Designing a minibinder against a Pseudomonas RelE/ParE family toxin

The target is a Pseudomonas toxin of the RelE/ParE family, from a type II toxin-antitoxin system, and the sequence used may be just one domain of it. The site spans two helices and a neighboring strand, with hydrophobic side chains bordered by charged ones. The binder is an 88-residue helical minibinder.

Target sequence: MRTIALTEKARSDLLSIHEYYVANAGPKVAAGIILHLLEKLDPLTIFSSMGRPALRPGVRELVFVRYPFLALYRINDQEIQVIRIRHQRNA

Starting binder sequence: MDTKKLEKVLDELIDEGSSSGKEARKILDKVLKNIDSLKISKKDKNKLQGIAAIGVAEAILKNRDGKSIKESFEKAKKEIEEAWDELQ

Here is the predicted structure of the unmutated complex.
């Protein structure tokens, strides 16, 4: 069973998402969105291929339902490496 | 508000947040409120609150196999404290 690993770039993406929602909906809502996005990555620890192939070879994307973001990730033996979390229009 | 009150809430996160993800979310709300009361800019408050949310979310995620998450919440506390120290 793999673990979720966030790259520094993915962490920076999450901070930018948090900043956006703090400005538009306040800090409690913004934190809730961060918790939600990371919770939705959890199934990848068991079902690593549930996302779809991205344009770059070896990279997959998981499209979030409730918010207009996607996670770009790579599958390694030990971990699901989340590379980016991007708005769907910027992916 | 001073750093002592924030540190006490972060210790509560470690002790009680490790018991369940729901409890961790409740204590995160307390952390956010204590950060909001700090005498720093809104931009710095937002950054600290984001670091806290991401750290707590990661800690909850690591505990989904029923393993103890105390060490994961200790890491979250350390990240928040380091971010705070950088702002001083």
């Amino acid at each position: 069973m793999r673990t979720i690993a966030l790259t520094e770039k993915a962490r920076s993406d999450l901070l930018s998402i948090h900043e956006y929602y703090v400005a538009n909906a306040g800090p409690k809502v913004a934190a809730g969105i961060i918790l939600h996005l990371l919770e939705k990555l959890d199934p990848l620890t068991i079902f690593s291929s549930m996302g779809r192939p991205a344009l770059r070879p070896g990279v997959r994307e998981l499209v979030f339902v409730r918010y207009p973001f996607l996670a770009l990730y790579r599958i390694n033996d030990q971990e699901i490496q989340v590379i980016r979390i991007r708005h769907q229009r910027n992916a | 508000m001073d750093t002592k009150k924030l540190e006490k809430v972060l210790d509560e996160l470690i002790d009680e947040g490790s018991s369940s993800g729901k409890e961790a979310r409740k204590i995160l709300d307390k952390v956010l409120k204590n950060i909001d009361s700090l005498k720093i800019s809104k931009k710095d408050k937002n950054k600290l609150q984001g670091i806290a949310a991401i750290g707590v979310a990661e800690a909850i995620l690591k505990n989904r196999d029923g393993k103890s998450i105390k060490e994961s919440f200790e890491k979250a506390k350390k990240e928040i404290e380091e971010a705070w120290d950088e702002l001083q």

Every structure here is a model, and every verdict on binding is a prediction drawn from the modeled interface, with nothing measured.

Residues belong to the binder unless marked as the target's. At the start, helix 3 supplies most contacts: A53, I54 and A57 cover target L14, L15, A31, I34, L35 and L38, while E58 and R64 form salt bridges with target R11 and D42, respectively. From helix 2, R25 and L28 rest on target L35. Each design is built on the running best, initially the starting binder, and compared with it.

Problem: True or false: relative to the starting binder, N46->T/D65->Q is predicted to favor binding.

Solution: True. In helix 3, T46 keeps the asparagine's contact with target V22 and adds target E19. D65 only grazes target M1, whereas the longer, neutral Q65 lies against target M1, T3 and T45. E79 gains a salt bridge to target R11, and R25 loses one to target E39. Broader contact at both positions may explain the gain, though neither substitution is tested alone. This design becomes the running best.

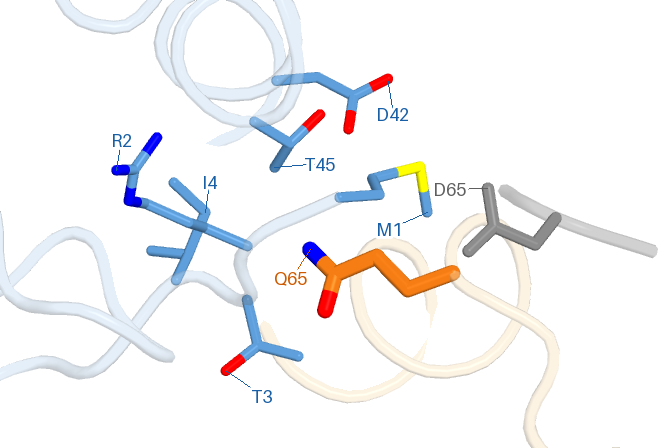
D65->Q near target M1, T3, I4, D42 and T45, with the old side chain gray, the new one orange and target residues blue. Only one of the repeated predictions is pictured each time, with dashes for its possible hydrogen bonds; the discussion ignores those that don't recur across predictions.

Problem: Might the R25->Y/E79->S variant be expected to bind the target more poorly?

Solution: No; predicted binding is similar. Tyrosine in helix 2 covers target L35 as arginine does. Serine in helix 4 gives up the salt bridge to target R11, which therefore seems dispensable here, and Q65 leaves target M1. The running best stands.

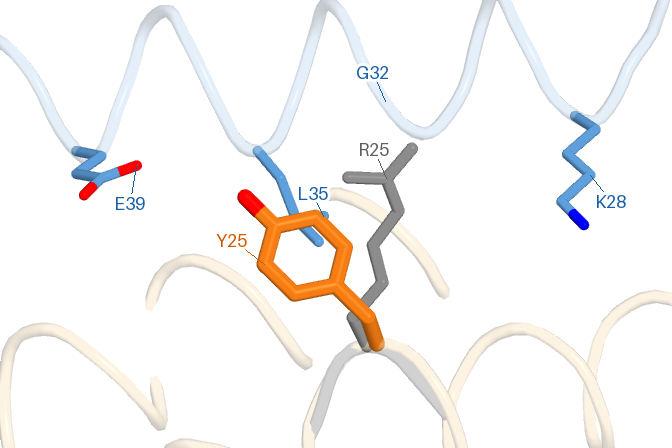
R25->Y beside target K28, G32, L35 and E39.

Problem: Does the L28->I/I54->A variant lose or gain predicted affinity relative to the running best?

Solution: It loses affinity in the model and is set aside. I28 still meets target L35, but where I54 sits against target L14 and L15, alanine only brushes target L14, I34 and L38. Contacts with target E19 and I4 also lapse. Too little side chain over the leucines is a plausible cause, although L28->I may contribute.

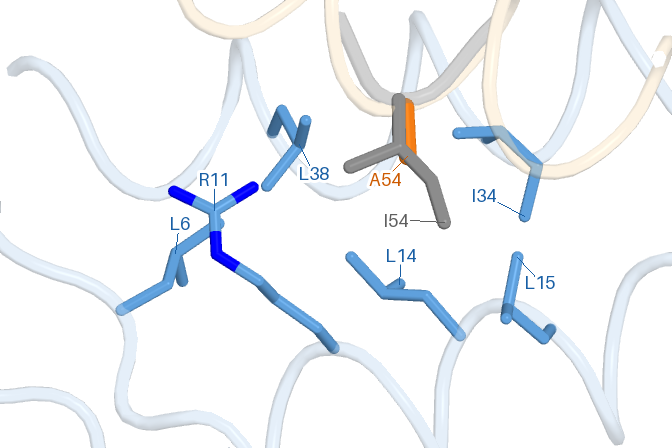
I54->A among target L14, L15, I34 and L38.

Problem: Which direction does predicted affinity move with A57->V/Q65->R?

Solution: Nowhere; it stays about level. Valine touches target L35 and L38 just as alanine does. R65 trades contact with target T3 for a salt bridge to target D42, while A53 loses target A31 and L61 loses target I4. Gains and losses may cancel, and neither substitution is kept.

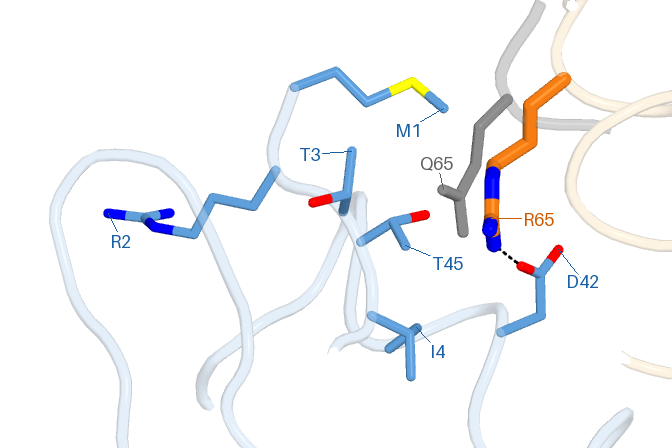
Q65->R near target M1, T3, D42 and T45.

Problem: True or false: L32->F/A53->Y is expected to favor binding.

Solution: False; it is predicted to disfavor binding strongly, and is dropped. F32 in helix 2 reaches target P27, which leucine only skims. Y53 retains target A31 but exchanges target I34 for target H18, and A57 comes off target L35. Two rigid rings may be hard to fit against this helical surface, but their effects cannot be separated.

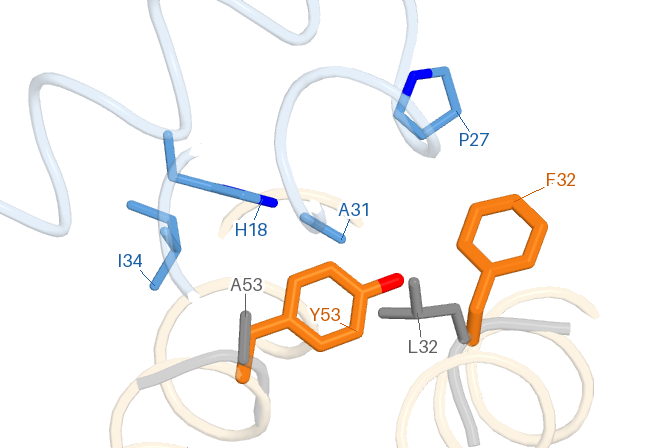
A53->Y and L32->F with target H18, P27, A31 and I34.

Problem: Might E58->R/R64->L be expected to weaken binding?

Solution: Yes, poorer binding is expected. R58 keeps contact with target L6 and hydrogen-bonds to the backbone of target I4, but it puts a positive charge beside target R11, where glutamate makes a salt bridge. L64 abandons the salt bridges to target E39 and D42. Hydrophobic contacts from L28, A57 and L61 lapse too. Upsetting charge pairing on both sides of the site probably hurts, and the running best is unchanged.

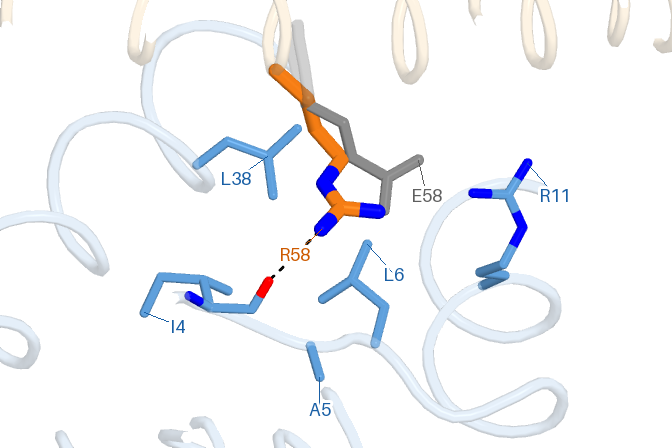
E58->R beside target I4, L6 and R11.

Problem: Can you tell whether Q49->L/A57->W loses or gains predicted affinity?

Solution: Neither. L49 settles on target P27, which glutamine hardly reaches. W57 leaves target L35, spreads over target I4, L6, L38 and L41, and hydrogen-bonds to target D42 and the backbone of target L38. However, A53, E58 and L61 each lose a contact, so the large ring seems to displace interactions as well as add them. The pair is not kept.

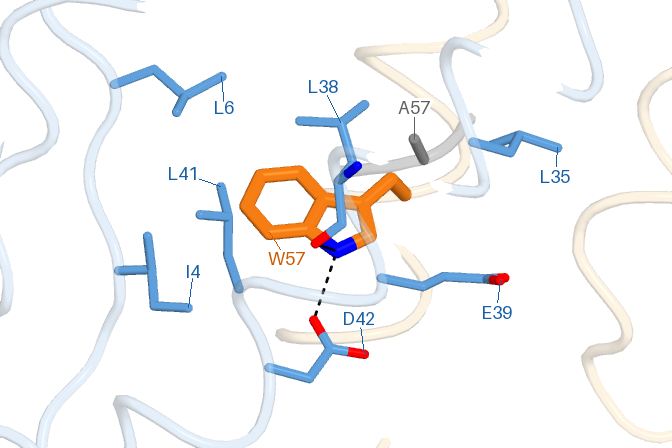
A57->W among target I4, L6, L35, L38, L41 and D42.

Problem: Which way does predicted affinity move with R25->L/I54->K?

Solution: Sharply downward. L25 preserves the contact with target L35. K54 stays on target L15 but loses target L14 and brings its positive charge up to target R11, whose salt bridge with E79 disappears. A charge on this hydrophobic patch, next to a like charge, is the likelier culprit, though it is not isolated. The design is discarded.

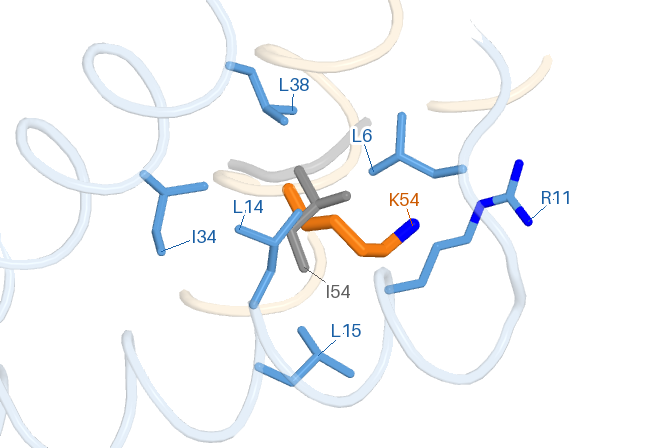
I54->K near target R11, L14 and L15.

Problem: True or false: relative to the running best, I69->A should favor binding.

Solution: True, by prediction. Neither isoleucine nor alanine at this helix 4 position makes a lasting contact with the target. The R25 salt bridge to target E39 returns, perhaps through a small shift in the binder, but the contacts do not really explain the gain. I69->A joins N46->T/D65->Q in the running best.

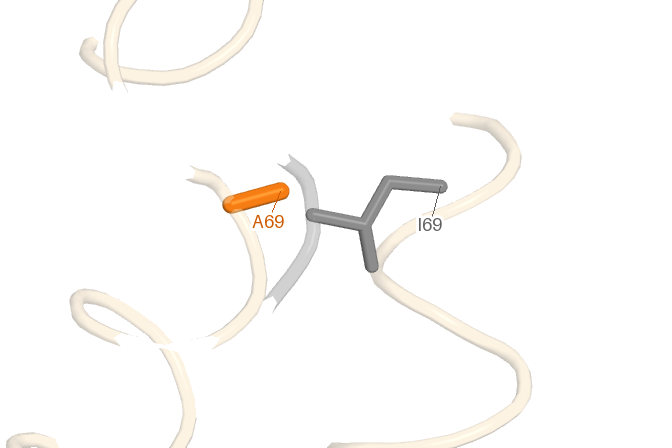
I69->A, with no target residue near enough to be drawn.

Problem: Might the L61->P/R64->E variant be expected to bind more poorly?

Solution: Yes, weaker binding is predicted. L61 lies on target I4 and D42, and R64 pairs with that same aspartate; neither replacement holds any contact, and Q65 slips off target T3. Proline tends to disrupt a helix, and glutamate is a poor partner for acidic target residues, so either could be responsible. Both are left behind.

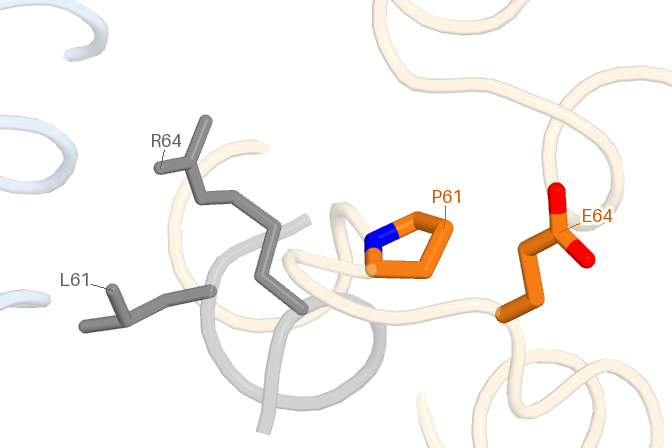
L61->P and R64->E, with the old binder laid onto the new pose and no target residue close enough to be drawn.

Problem: Does K67->M lose or gain predicted affinity?

Solution: Neither, so lysine stays. This loop residue only grazes target T3, and methionine finds no stable partner. R25 swaps its salt bridge with target E39 for a hydrogen bond to the backbone of target K28, suggesting that this bridge is replaceable.

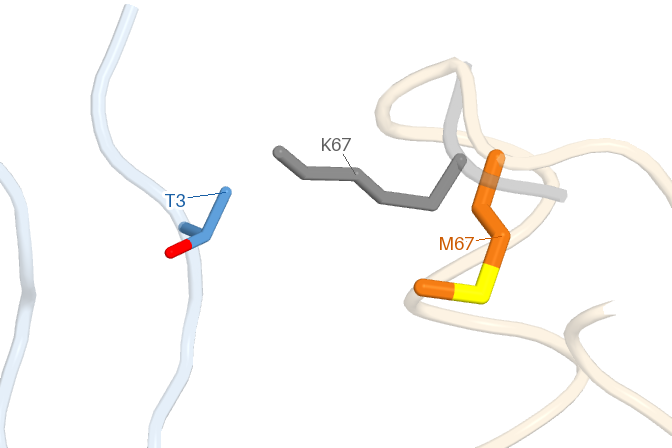
K67->M near target T3.

Problem: In which direction does I54->V move predicted affinity?

Solution: It stays put. Valine is one carbon shorter but still branched and hydrophobic, and it keeps both target L14 and L15. A57 additionally reaches target I34. The smaller residue appears sufficient for this patch, but the running best retains isoleucine.

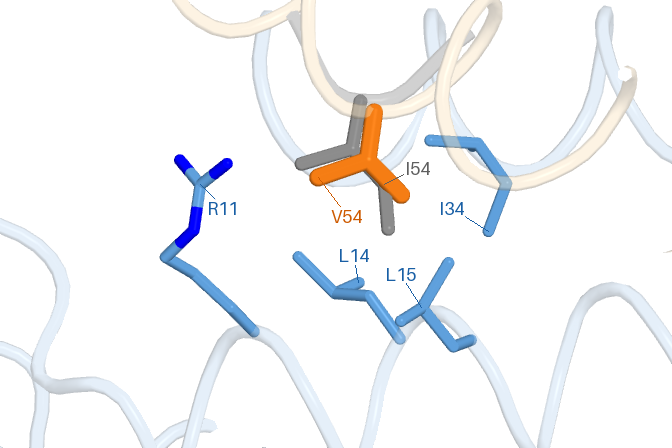
I54->V beside target R11, L14, L15 and I34.

Problem: True or false: A53->L is predicted to favor binding.

Solution: False; it should disfavor binding. Leucine keeps alanine's contacts with target A31 and I34 and adds target L35. Yet A57 loses target L35 and L61 loses target I4, while K67 picks up target T3. The branched side chain may nudge the rest of helix 3 out of place. Alanine stays.

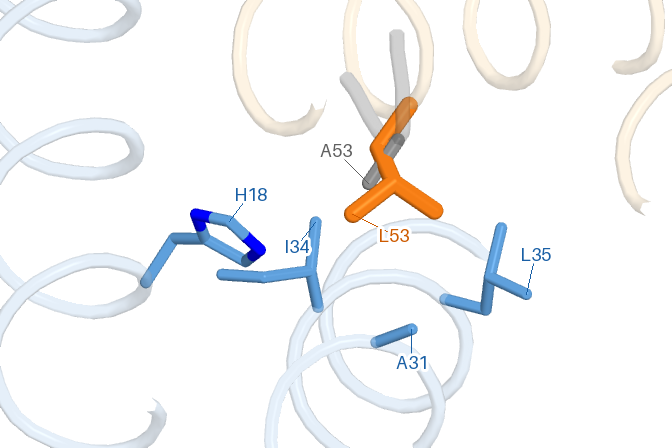
A53->L among target H18, A31, I34 and L35.

Problem: Might A53->M/A57->Q be expected to bind the target more poorly?

Solution: No; binding should be similar. M53 adds target H18 and L35 to alanine's contacts. Q57 keeps target L35 and L38 and hydrogen-bonds to target E39, which R25 releases. E58 and Q65 also gain hydrogen bonds. Flexible methionine may fit where leucine struggles, or Q57 may compensate for it. The extra contacts bring no predicted gain and the pair is not adopted.

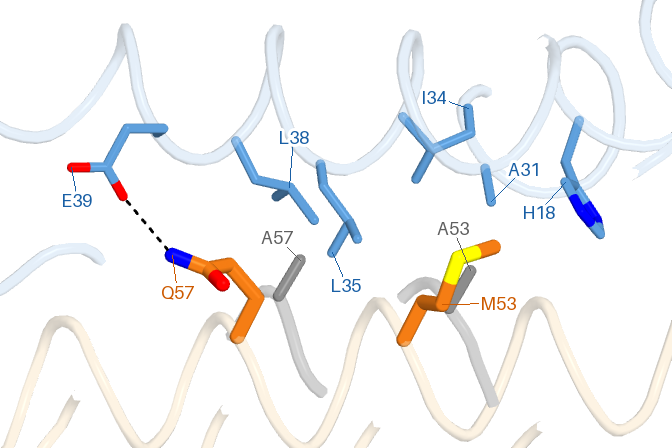
A53->M and A57->Q with target H18, A31, I34, L35, L38 and E39.

Problem: Relative to the running best, does I54->V/A76->V lose or gain predicted affinity?

Solution: It gains affinity in the model. V54 holds target L14 and L15 as isoleucine does, and position 76 in helix 4 has no persistent target contact before or after. Q49 gains target P27, target I34 passes from A53 to A57, and R64 loses its salt bridge to target D42. Since I54->V alone is neutral, the gain points to A76->V, by itself or in combination, perhaps through the binder's internal packing. Both enter the running best.

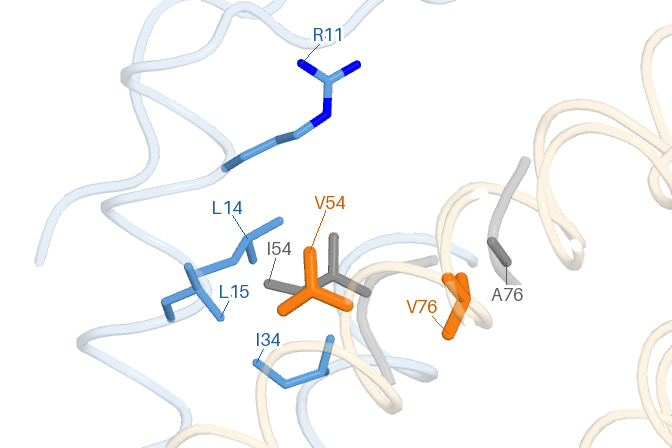
I54->V and A76->V, with target R11, L14, L15 and I34.

Problem: Which direction does predicted affinity move with R64->K?

Solution: It hardly moves. Arginine now pairs with target E39, whereas lysine makes only glancing contact with target E39 and D42. A positive charge near these acids may suffice without a firm salt bridge. Arginine remains.

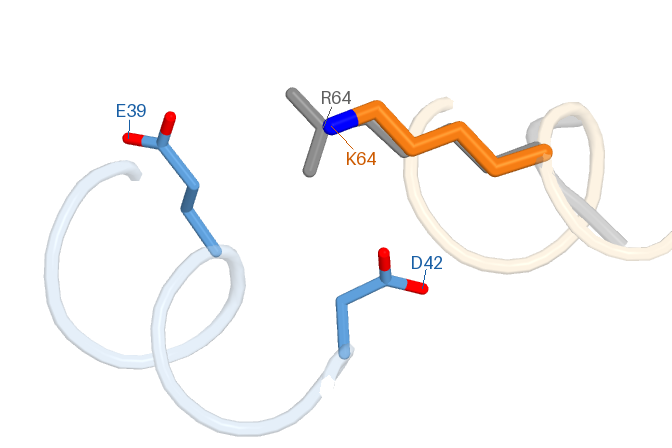
R64->K near target E39 and D42.

Problem: True or false: A57->I is expected to favor binding.

Solution: False; predicted binding falls steeply. Isoleucine touches target I34, L35 and L38, exactly as alanine does, and only the R25 contact with target L35 is lost. The contacts do not account for so large a drop. Bulk alone is no answer either, since valine, glutamine and tryptophan are tolerated here in earlier paired designs. Isoleucine's particular shape may fit badly in this background, and A57 is retained.

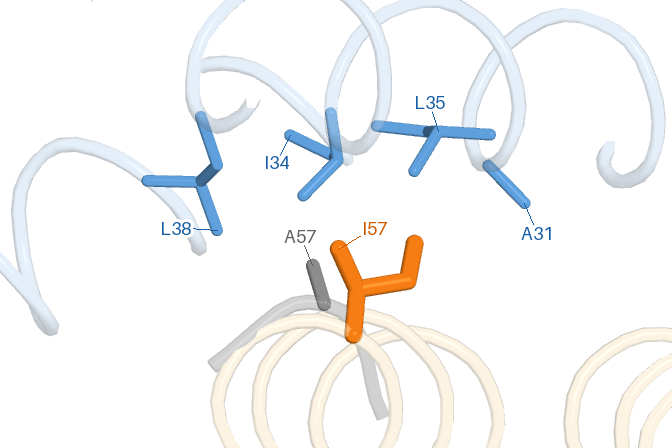
A57->I against target A31, I34, L35 and L38.

Problem: Might the L28->S/A57->M variant be expected to bind more poorly?

Solution: Yes, much poorer binding is expected. S28 contacts target L35, which L28 only skims in the running best. M57 keeps target L35 and L38 but exchanges target I34 for target E39. Q49, A53 and V54 lose target P27, A31 and L15, respectively, although I51 and L61 gain contacts. Helix 3 appears to be reseated, and either substitution could be the cause. Neither is kept.

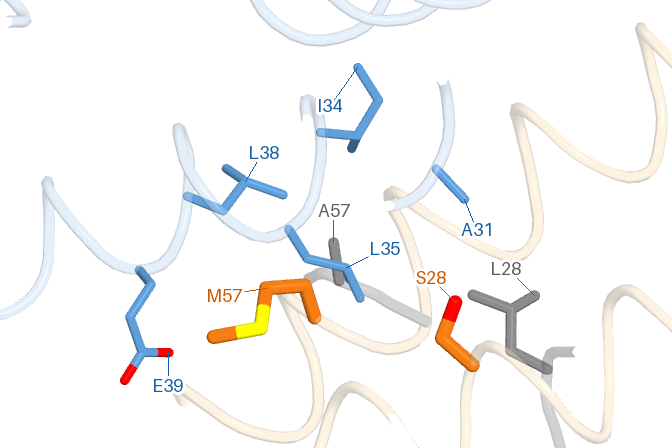
A57->M and L28->S with target A31, I34, L35, L38 and E39.

Problem: Does the E58->I variant lose or gain predicted affinity?

Solution: Neither. Isoleucine keeps target L6 and lies against target R11 instead of forming a salt bridge with it. R64 gains contacts with target E39 and D42 and a hydrogen bond to the backbone of target L38. These interactions may offset the lost charge pair. The running best keeps E58.

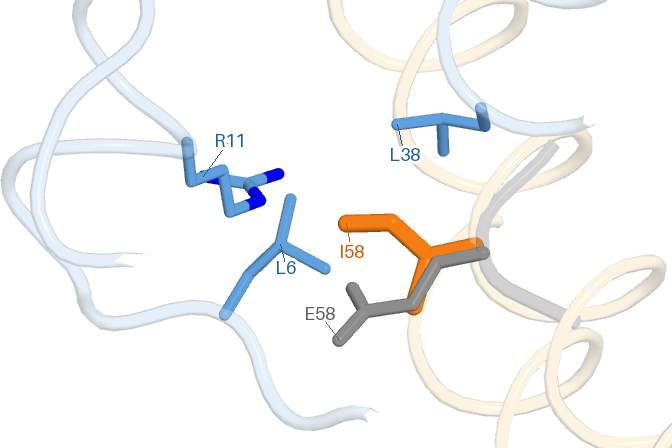
E58->I beside target L6, R11 and L38.

The best design overall carries N46->T/I54->V/D65->Q/I69->A/A76->V. It is predicted to bind far better than the starting binder, and its interface is modeled with confidence.

Final binder sequence: MDTKKLEKVLDELIDEGSSSGKEARKILDKVLKNIDSLKISKKDKTKLQGIAAVGVAEAILKNRQGKSAKESFEKVKKEIEEAWDELQ

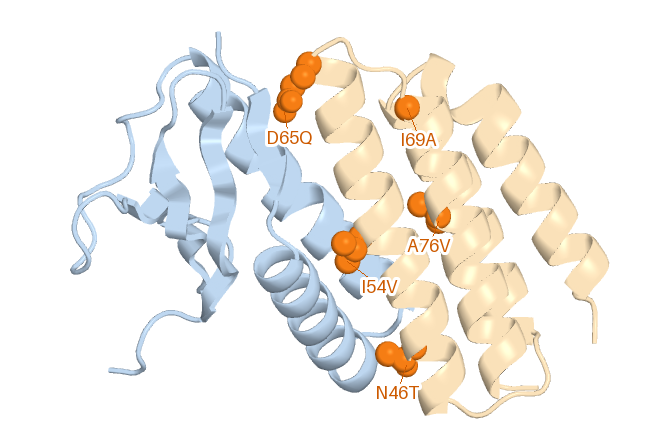
The whole final complex, with the target pale blue, the binder pale orange and the side chains that differ from the start as orange spheres.

For this target, the predictions favor a helix laid closely across the hydrophobic surface. Position 54 suits valine or isoleucine over target L14 and L15, while designs with alanine or lysine there fare worse. Alanine is the safest choice at 53, against target A31, and at 57, against target I34, L35 and L38. Some larger residues are tolerated, but none brings a predicted gain, and leucine at 53 and isoleucine at 57 are each harmful on their own.

Around that center, the models favor T46 on target E19 and V22, Q49 on target P27, R25 on target L35, and L61 with Q65 along the target strand at T3 and I4. Position 58 accepts glutamate or isoleucine beside target L6 and R11, and position 64 accepts arginine or lysine near target E39 and D42. Paired designs argue against a positive charge at 54 or 58, losing the one at 64, proline at 61, and aromatic rings at both 32 and 53. The predictions also favor A69 and, alongside V54, V76, so positions away from the interface deserve attention too.